The starting design is an 81-residue minibinder with three helices, modelled against the ribonuclease P protein component of Sodaliphilus pleomorphus. Its first helix lies along a lysine-rich target loop, and its second covers a largely hydrophobic patch.

Target: MENNRLYKREKLCSRTAIARTFDCGHSLMAYPLRAVYHMGPSRPEAPARFMITIPKKKIHTAVQRVALRRRTREAYRLNRQLLLPALEAAGRSLDVAFIYLAKDEVAPYAVIEEKMRDILTRIAQATHD

Starting binder: DLLDEAEDIIEELLDMLAEVDSDSELYREIDRALLRTFRLAIDIEDGLISEEEARRRIREARRRFRRLRREYRRVMRERRR

This is the structural model for those sequences.
Amino acid sequence: MENNRLYKREKLCSRTAIARTFDCGHSLMAYPLRAVYHMGPSRPEAPARFMITIPKKKIHTAVQRVALRRRTREAYRLNRQLLLPALEAAGRSLDVAFIYLAKDEVAPYAVIEEKMRDILTRIAQATHD
Amino acid sequence: DLLDEAEDIIEELLDMLAEVDSDSELYREIDRALLRTFRLAIDIEDGLISEEEARRRIREARRRFRRLRREYRRVMRERRR
């Protein structure tokens, strides 16, 4: 198992980068997740950056939003190897936002992981274009 | 609350998107508006823009939403025929 740590540089937090992702990016649905992503030039120190958004109207308590954020982050952390080799091979970088869409339902980890793996595989396939 | 307003627009756009043919131009237009409104909600929640700027962008999002809703209603009326 390679280093699965998530470093600060792997957070998608720049105002400009977030704007580019949402304004110019592509969208994938794997309910209860939606992914919005943008590919850019090679970025060896941070091949992929991610953020997670859980709308308050979908999940109204902070405790539940914290739990879902942790589950989604963990699912990404443990499965990003489905994506990272394809980015390296294509000489590309990725900025991605994961958006939780199930209203009043806190999805179990197994569901979030299944859909995360689907999203990462589909983004990896998109690097060939 | 400005975040509530942005999230209300998001929910309405999602409701329309669920009823529109995914191969249609209207679907693509609603989806683009949805993504821009998600960005707006993020900017508001994270405190990245002023209250005045947030209000301006909410007005823009509402104008886009109203235009799309008119087209959506037209499409839905034609389907009932």
């Amino acid at each position: 198992m390679e280093n699965n740590r998530l470093y600060k540089r792997e957070k998608l937090c720049s105002r400009t980068a977030i704007a580019r992702t949402f304004d110019c990016g592509h969208s994938l649905m794997a309910y209860p997740l939606r992914a919005v992503y943008h590919m850019g030039p090679s970025r060896p120190e941070a091949p992929a950056r991610f953020m997670i958004t859980i709308p308050k109207k979908k999940i109204h308590t902070a405790v539940q939003r914290v739990a879902l954020r942790r589950r989604t982050r963990e699912a990404y952390r443990l499965n990003r190897q489905l994506l990272l080799p394809a980015l390296e091979a294509a000489g590309r970088s990725l900025d991605v936002a994961f958006i939780y869409l199930a209203k009043d339902e806190v999805a179990p980890y197994a569901v979030i992981e299944e859909k995360m793996r689907d999203i990462l595989t589909r983004i990896a396939q998109a690097t060939h274009d | 609350d400005l975040l509530d307003e942005a999230e209300d627009i998001i929910e309405e756009l999602l409701d329309m998107l669920a009823e529109v043919d995914s191969d249609s131009e209207l679907y693509r237009e609603i989806d683009r508006a949805l993504l821009r409104t998600f960005r707006l909600a993020i900017d508001i929640e994270d405190g990245l823009i002023s209250e005045e700027e947030a209000r301006r962008r909410i007005r823009e999002a509402r104008r886009r939403f109203r235009r799309l809703r008119r087209e959506y209603r037209r499409v839905m009326r034609e389907r009932r025929r």

On the binder's helix 1, Glu7 hydrogen-bonds to the backbone of target Lys56 and Lys57, while Asp8 pairs with target Lys57 and Glu11 with target Lys103. On helix 2, Leu35, Phe38 and Ile42 surround target Phe22, flanked by salt bridges from Asp31 to target Arg34 and from Arg39 to target Asp23. All structures and outcomes here are computed, with no experiments behind them. Each step modifies the reference, meaning the best design so far, and replacements are always in the binder.

The first step combines Glu11Ser and Glu45Asp. Glu11 rests against target Lys57 besides pairing with Lys103, while Glu45, on helix 2, grazes target Lys56. The prediction: a far worse binder. The variant cannot be placed reliably on the target. Losing the salt bridge is a plausible cause, but this step cannot separate the replacements.

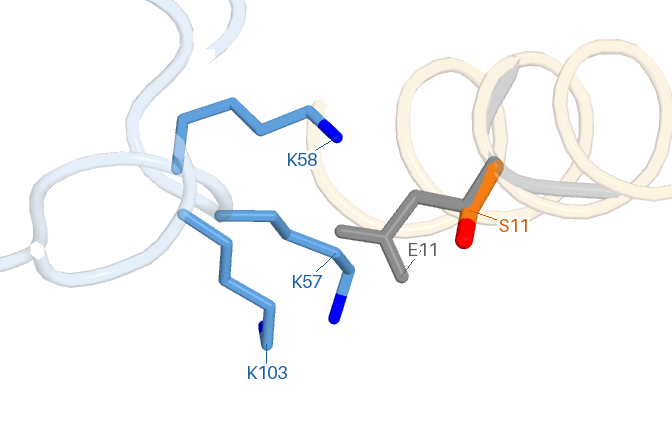
Glu11Ser laid onto the earlier pose near target Lys57, Lys58 and Lys103, with the old side chain gray, the new one orange and target residues blue. These views use one predicted model apiece and draw its polar contacts as dashes; the discussion ignores those that don't recur across predictions.

Next is Glu45Tyr, at the glutamate that grazes target Lys56. With it included, the binder is predicted to fall far short of the reference. No dependable pose emerges. So slight a contact hardly explains this, though a negative charge near the basic loop may matter.

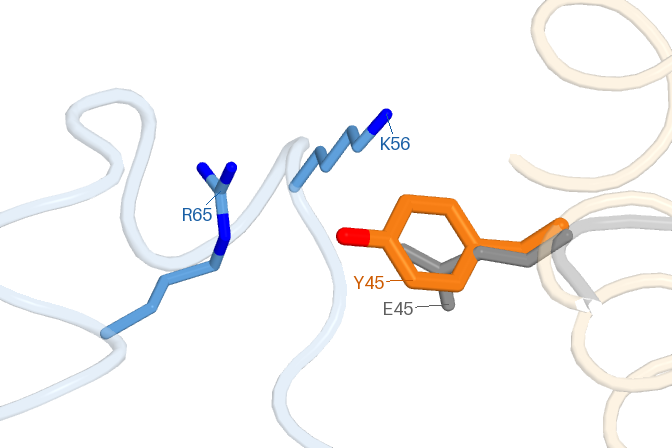
Glu45Tyr laid onto the earlier pose, with target Lys56 and Arg65.

Glu7Gln alters the residue that lies against target Pro55, Lys56 and Lys57 and bonds to the loop's backbone. Binding is expected to drop sharply. Again the placement is uncertain. Glutamine has nearly the same shape, which suggests that the loop needs a charged carboxylate, with both oxygens able to accept hydrogen bonds.

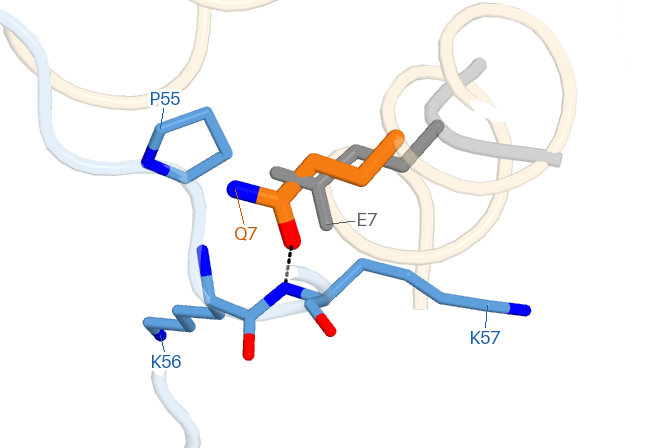
Glu7Gln beside target Pro55, Lys56 and Lys57.

Asp46Arg changes a helix 2 residue that has no lasting target contact. In this binder, it improves predicted binding and is carried forward. Arg46 brushes target Leu12, Cys13, Ile18 and Met51. Its longer reach may help, although such light contacts are an incomplete explanation.

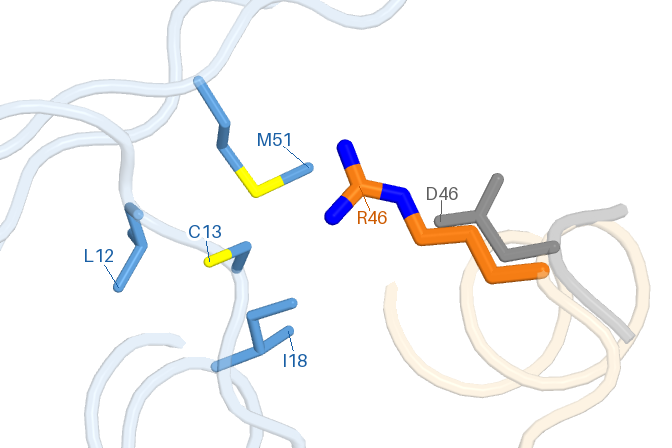
Asp46Arg with target Leu12, Cys13, Ile18 and Met51.

Glu11Ser now comes alone, replacing the partner of target Lys103. The variant shows much poorer modelled binding. Ser11 only skims target Lys58, while binder Leu14 gains contact with target Leu101 and binder Leu35 loses target Val36. Short and neutral, serine cannot make the salt bridge, which probably explains the drop.

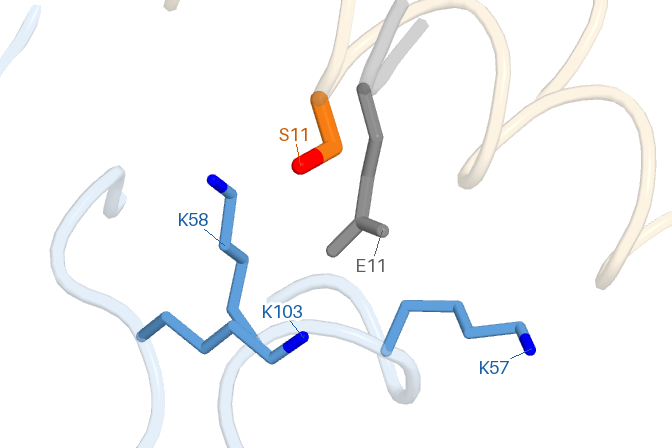
Glu11Ser with target Lys57, Lys58 and Lys103.

Glu7Tyr and Ile42Met come together. Glu7 holds the target loop's backbone, and Ile42 sits against target Ile18, Phe22 and Met51. From what the model says, the pair likely diminishes binding greatly. There is no trustworthy pose. Losing the carboxylate could suffice, as with Glu7Gln, so methionine's own effect is unknown.

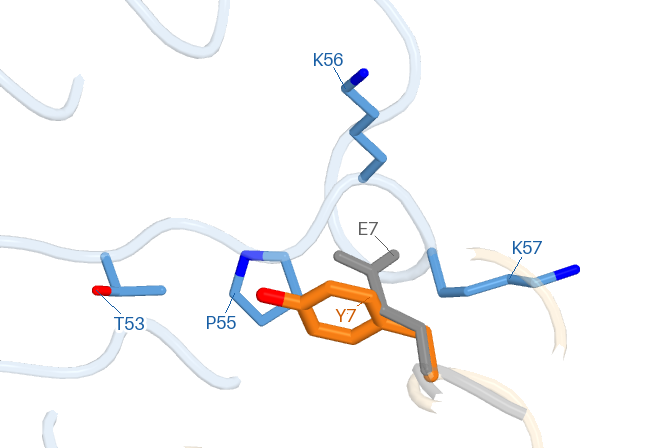
Glu7Tyr laid onto the earlier pose, with target Thr53, Pro55, Lys56 and Lys57.

Leu48Trp lies in the loop after helix 2, where leucine leans on target Arg15. The prediction: a far better binder, and the new reference. Trp48 lies against target Arg15 and Ile18, and its backbone hydrogen-bonds to that arginine. Binder Leu35 also regains contact with target Phe22. The broad indole probably covers surface that leucine cannot.

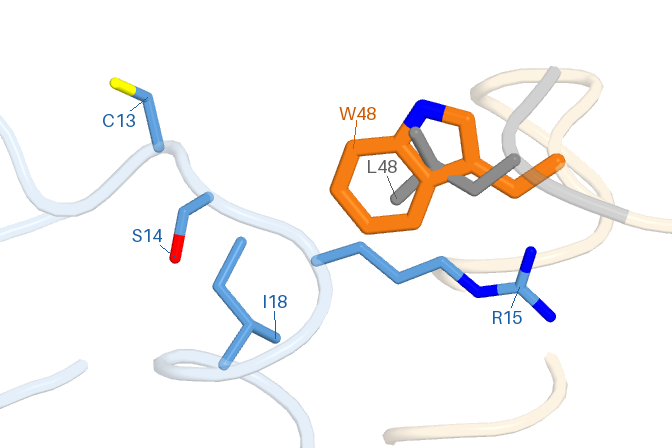
Leu48Trp with target Cys13, Ser14, Arg15 and Ile18.

Phe38Thr replaces a helix 2 ring that touches target Phe22 and Ile99. With threonine there, the binder is predicted to underperform the reference. Thr38 keeps only the Phe22 contact. Binder Glu7 loses target Pro55 and its bond to Lys56, and binder Leu35 loses target Phe22. The smaller side chain seems to unsettle both helices in this background.

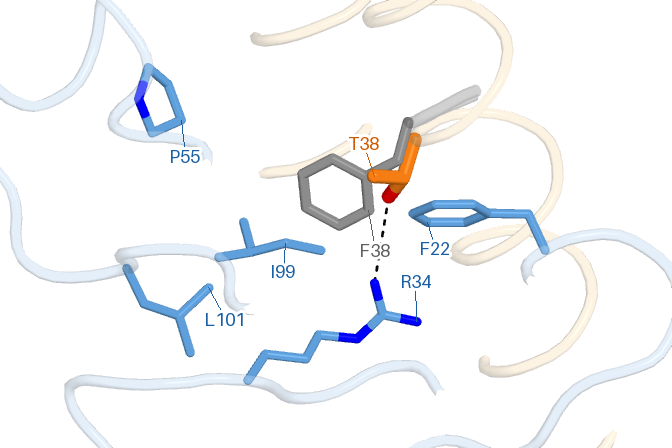
Phe38Thr with target Phe22, Arg34, Pro55, Ile99 and Leu101.

Leu35Val shortens a helix 2 side chain that meets target Phe22, Ser27 and Val36. Binding is expected to decrease relative to the reference. Valine retains target Phe22 and Val36 but misses Ser27, so reach probably counts here.

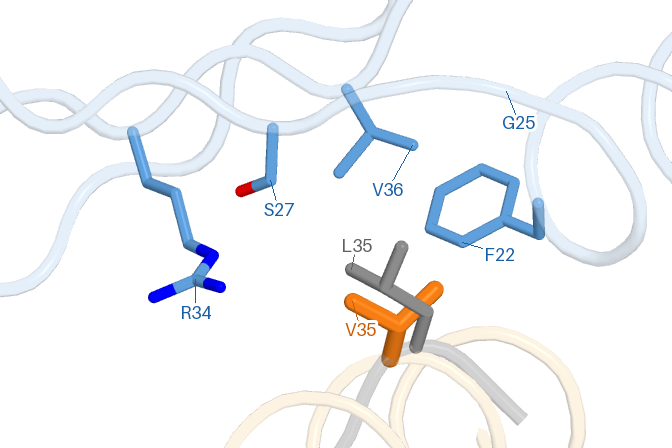
Leu35Val with target Phe22, Ser27 and Val36.

Leu14Asn changes a helix 1 residue that now rests on target Leu101. Introduced here, it impairs predicted binding. Asn14 leaves that leucine and merely grazes target Arg34. A polar amide is presumably a poor substitute in a hydrophobic contact.

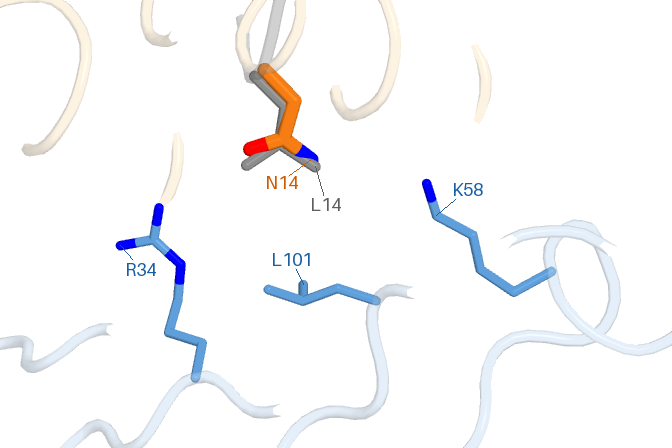
Leu14Asn with target Arg34, Lys58 and Leu101.

Leu14Ile revisits the contact with target Leu101, together with Arg36Phe on helix 2, where arginine lightly touches target Asp23. The variant shows poorer computed binding. Ile14 only skims target Lys58 and Leu101, and Phe36 finds no stable partner. Leucine's shape may matter, but either replacement could be responsible.

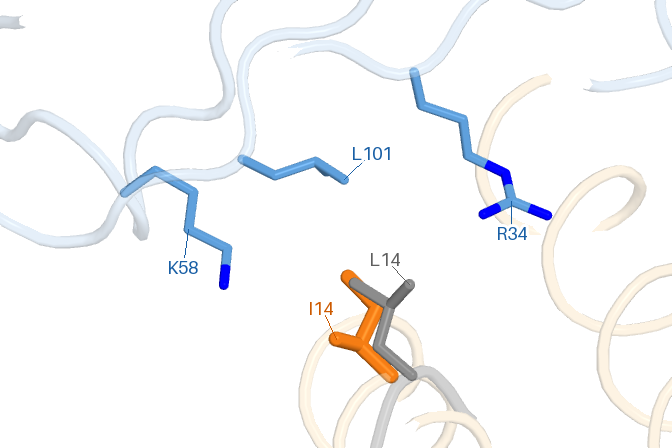
Leu14Ile with target Arg34, Lys58 and Leu101.

Leu35Lys and Asp43Phe both sit on helix 2. Leu35 contacts target Phe22, Ser27 and Val36, while Asp43 just reaches target Arg15. According to the model, the pair likely enhances binding, and both join the reference. Lys35 keeps target Phe22 and Val36 and hydrogen-bonds to the backbone of target Gly25, while Phe43 settles against target Arg15 and Ala19. Lysine's long carbon chain may stand in for leucine while the new ring covers more surface, but neither can be credited alone.

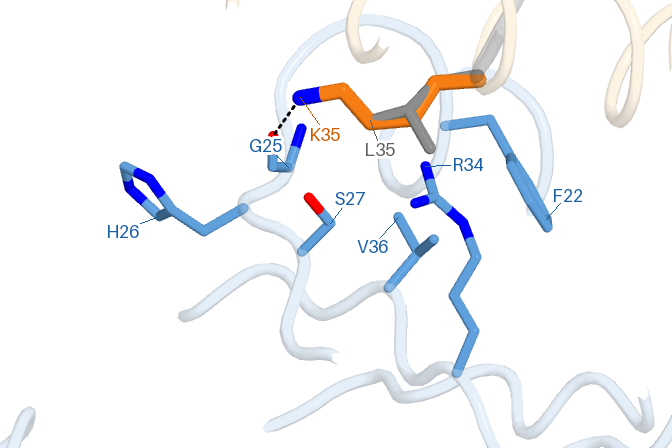
Leu35Lys with target Phe22, Gly25, Ser27 and Val36.

Leu17Ala comes with Glu25Arg. Leu17, on helix 1, brushes target Met29 and Arg34, and Glu25, on helix 2, has no regular target partner. The prediction: essentially no change in binding, so the reference stays. Neither new residue engages the target, and binder Leu34 loses contact with target Arg34. These peripheral contacts appear to contribute little.

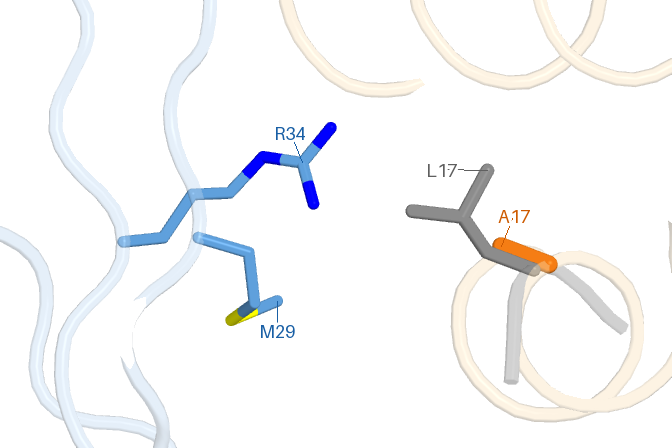
Leu17Ala with target Met29 and Arg34.

Asp4Gly and Glu78Arg follow. Asp4, on helix 1, forms a salt bridge with target Lys57, whereas Glu78, on helix 3, is off the interface. With both included, the binder is predicted to track the reference closely, and they are not kept. Gly4 hardly reaches the lysine, and Arg78 makes no lasting contact. Binder Glu7 and Asp8 also engage that lysine, perhaps making Asp4 redundant.

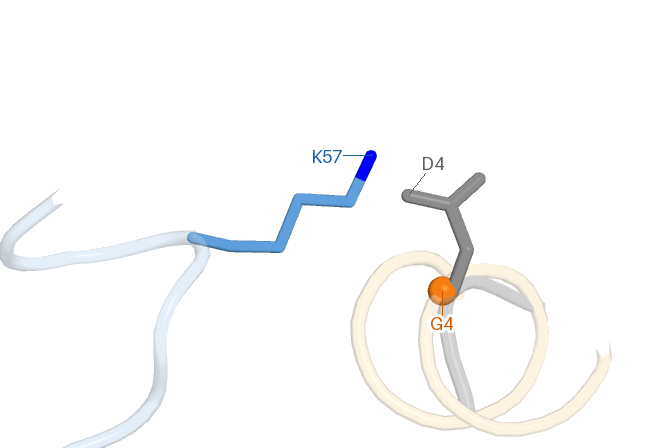
Asp4Gly with target Lys57.

Phe38Thr returns, now with Lys35 and Phe43 present and the ring still touching target Phe22 and Ile99. Binding is expected to stay about level, and the reference keeps Phe38. Threonine again holds only target Phe22, and binder Glu7 again loses target Pro55. This time, however, the backbone bonds survive and binder Glu11 gains a salt bridge to target Lys58. The revised helix 2 may cushion the loss of the ring.

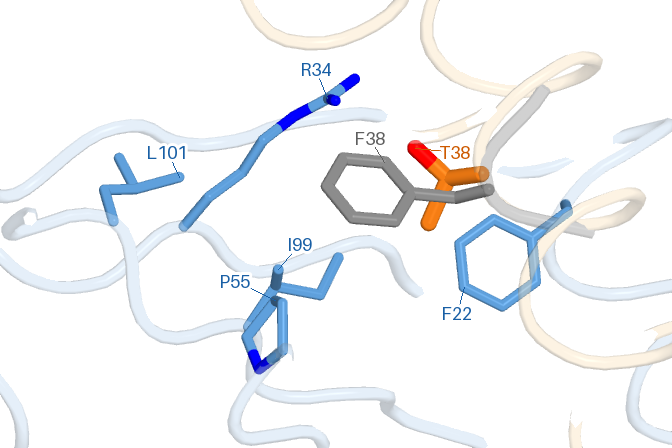
Phe38Thr with target Phe22, Pro55 and Ile99.

Arg79Gln and Arg80Asn alter the end of helix 3, where neither arginine holds the target. Together they have no appreciable effect on predicted binding and are not retained. The new residues are equally unengaged, which likely explains the result.

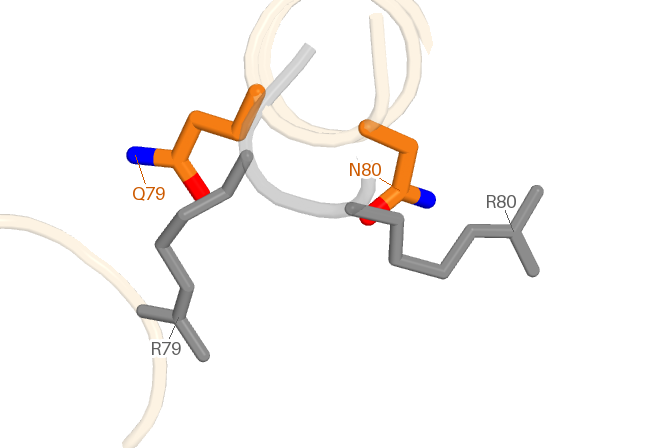
Arg79Gln and Arg80Asn, with no target residue near enough to draw.

The best design overall carries Leu35Lys, Asp43Phe, Asp46Arg and Leu48Trp. It is predicted to bind far better than the start, with a confidently modelled interface.

Final binder: DLLDEAEDIIEELLDMLAEVDSDSELYREIDRALKRTFRLAIFIERGWISEEEARRRIREARRRFRRLRREYRRVMRERRR

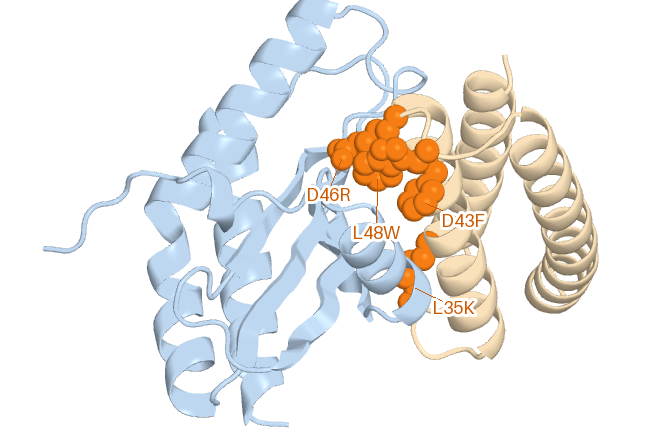
The final complex, with the target pale blue, the binder pale orange and side chains that differ from the start as orange spheres.

The predictions favor an acidic helix 1 facing the target's lysines, above all Glu7 for the backbone of target Lys56 and Lys57, and Glu11 for target Lys103. They also favor keeping binder Glu45, and Leu14 against target Leu101. Around target Phe22, the preferred binder offers hydrophobic Phe38 and Ile42 and a long side chain at 35, bordered by the salt bridges of Asp31 and Arg39. Near target Arg15 and Ile18, binder Trp48 gives the clearest predicted gain. Arg46 also helps, as does Phe43 in combination with Lys35.

Going by the predictions, the changes to avoid in the binder are neutralizing positions 7 or 11, putting tyrosine at 45 or asparagine at 14, and shortening 35. Shrinking 38 is tolerated only in the background with Lys35 and Phe43, while the replacements tried at 4, 17, 25 and the end of helix 3 make little predicted difference.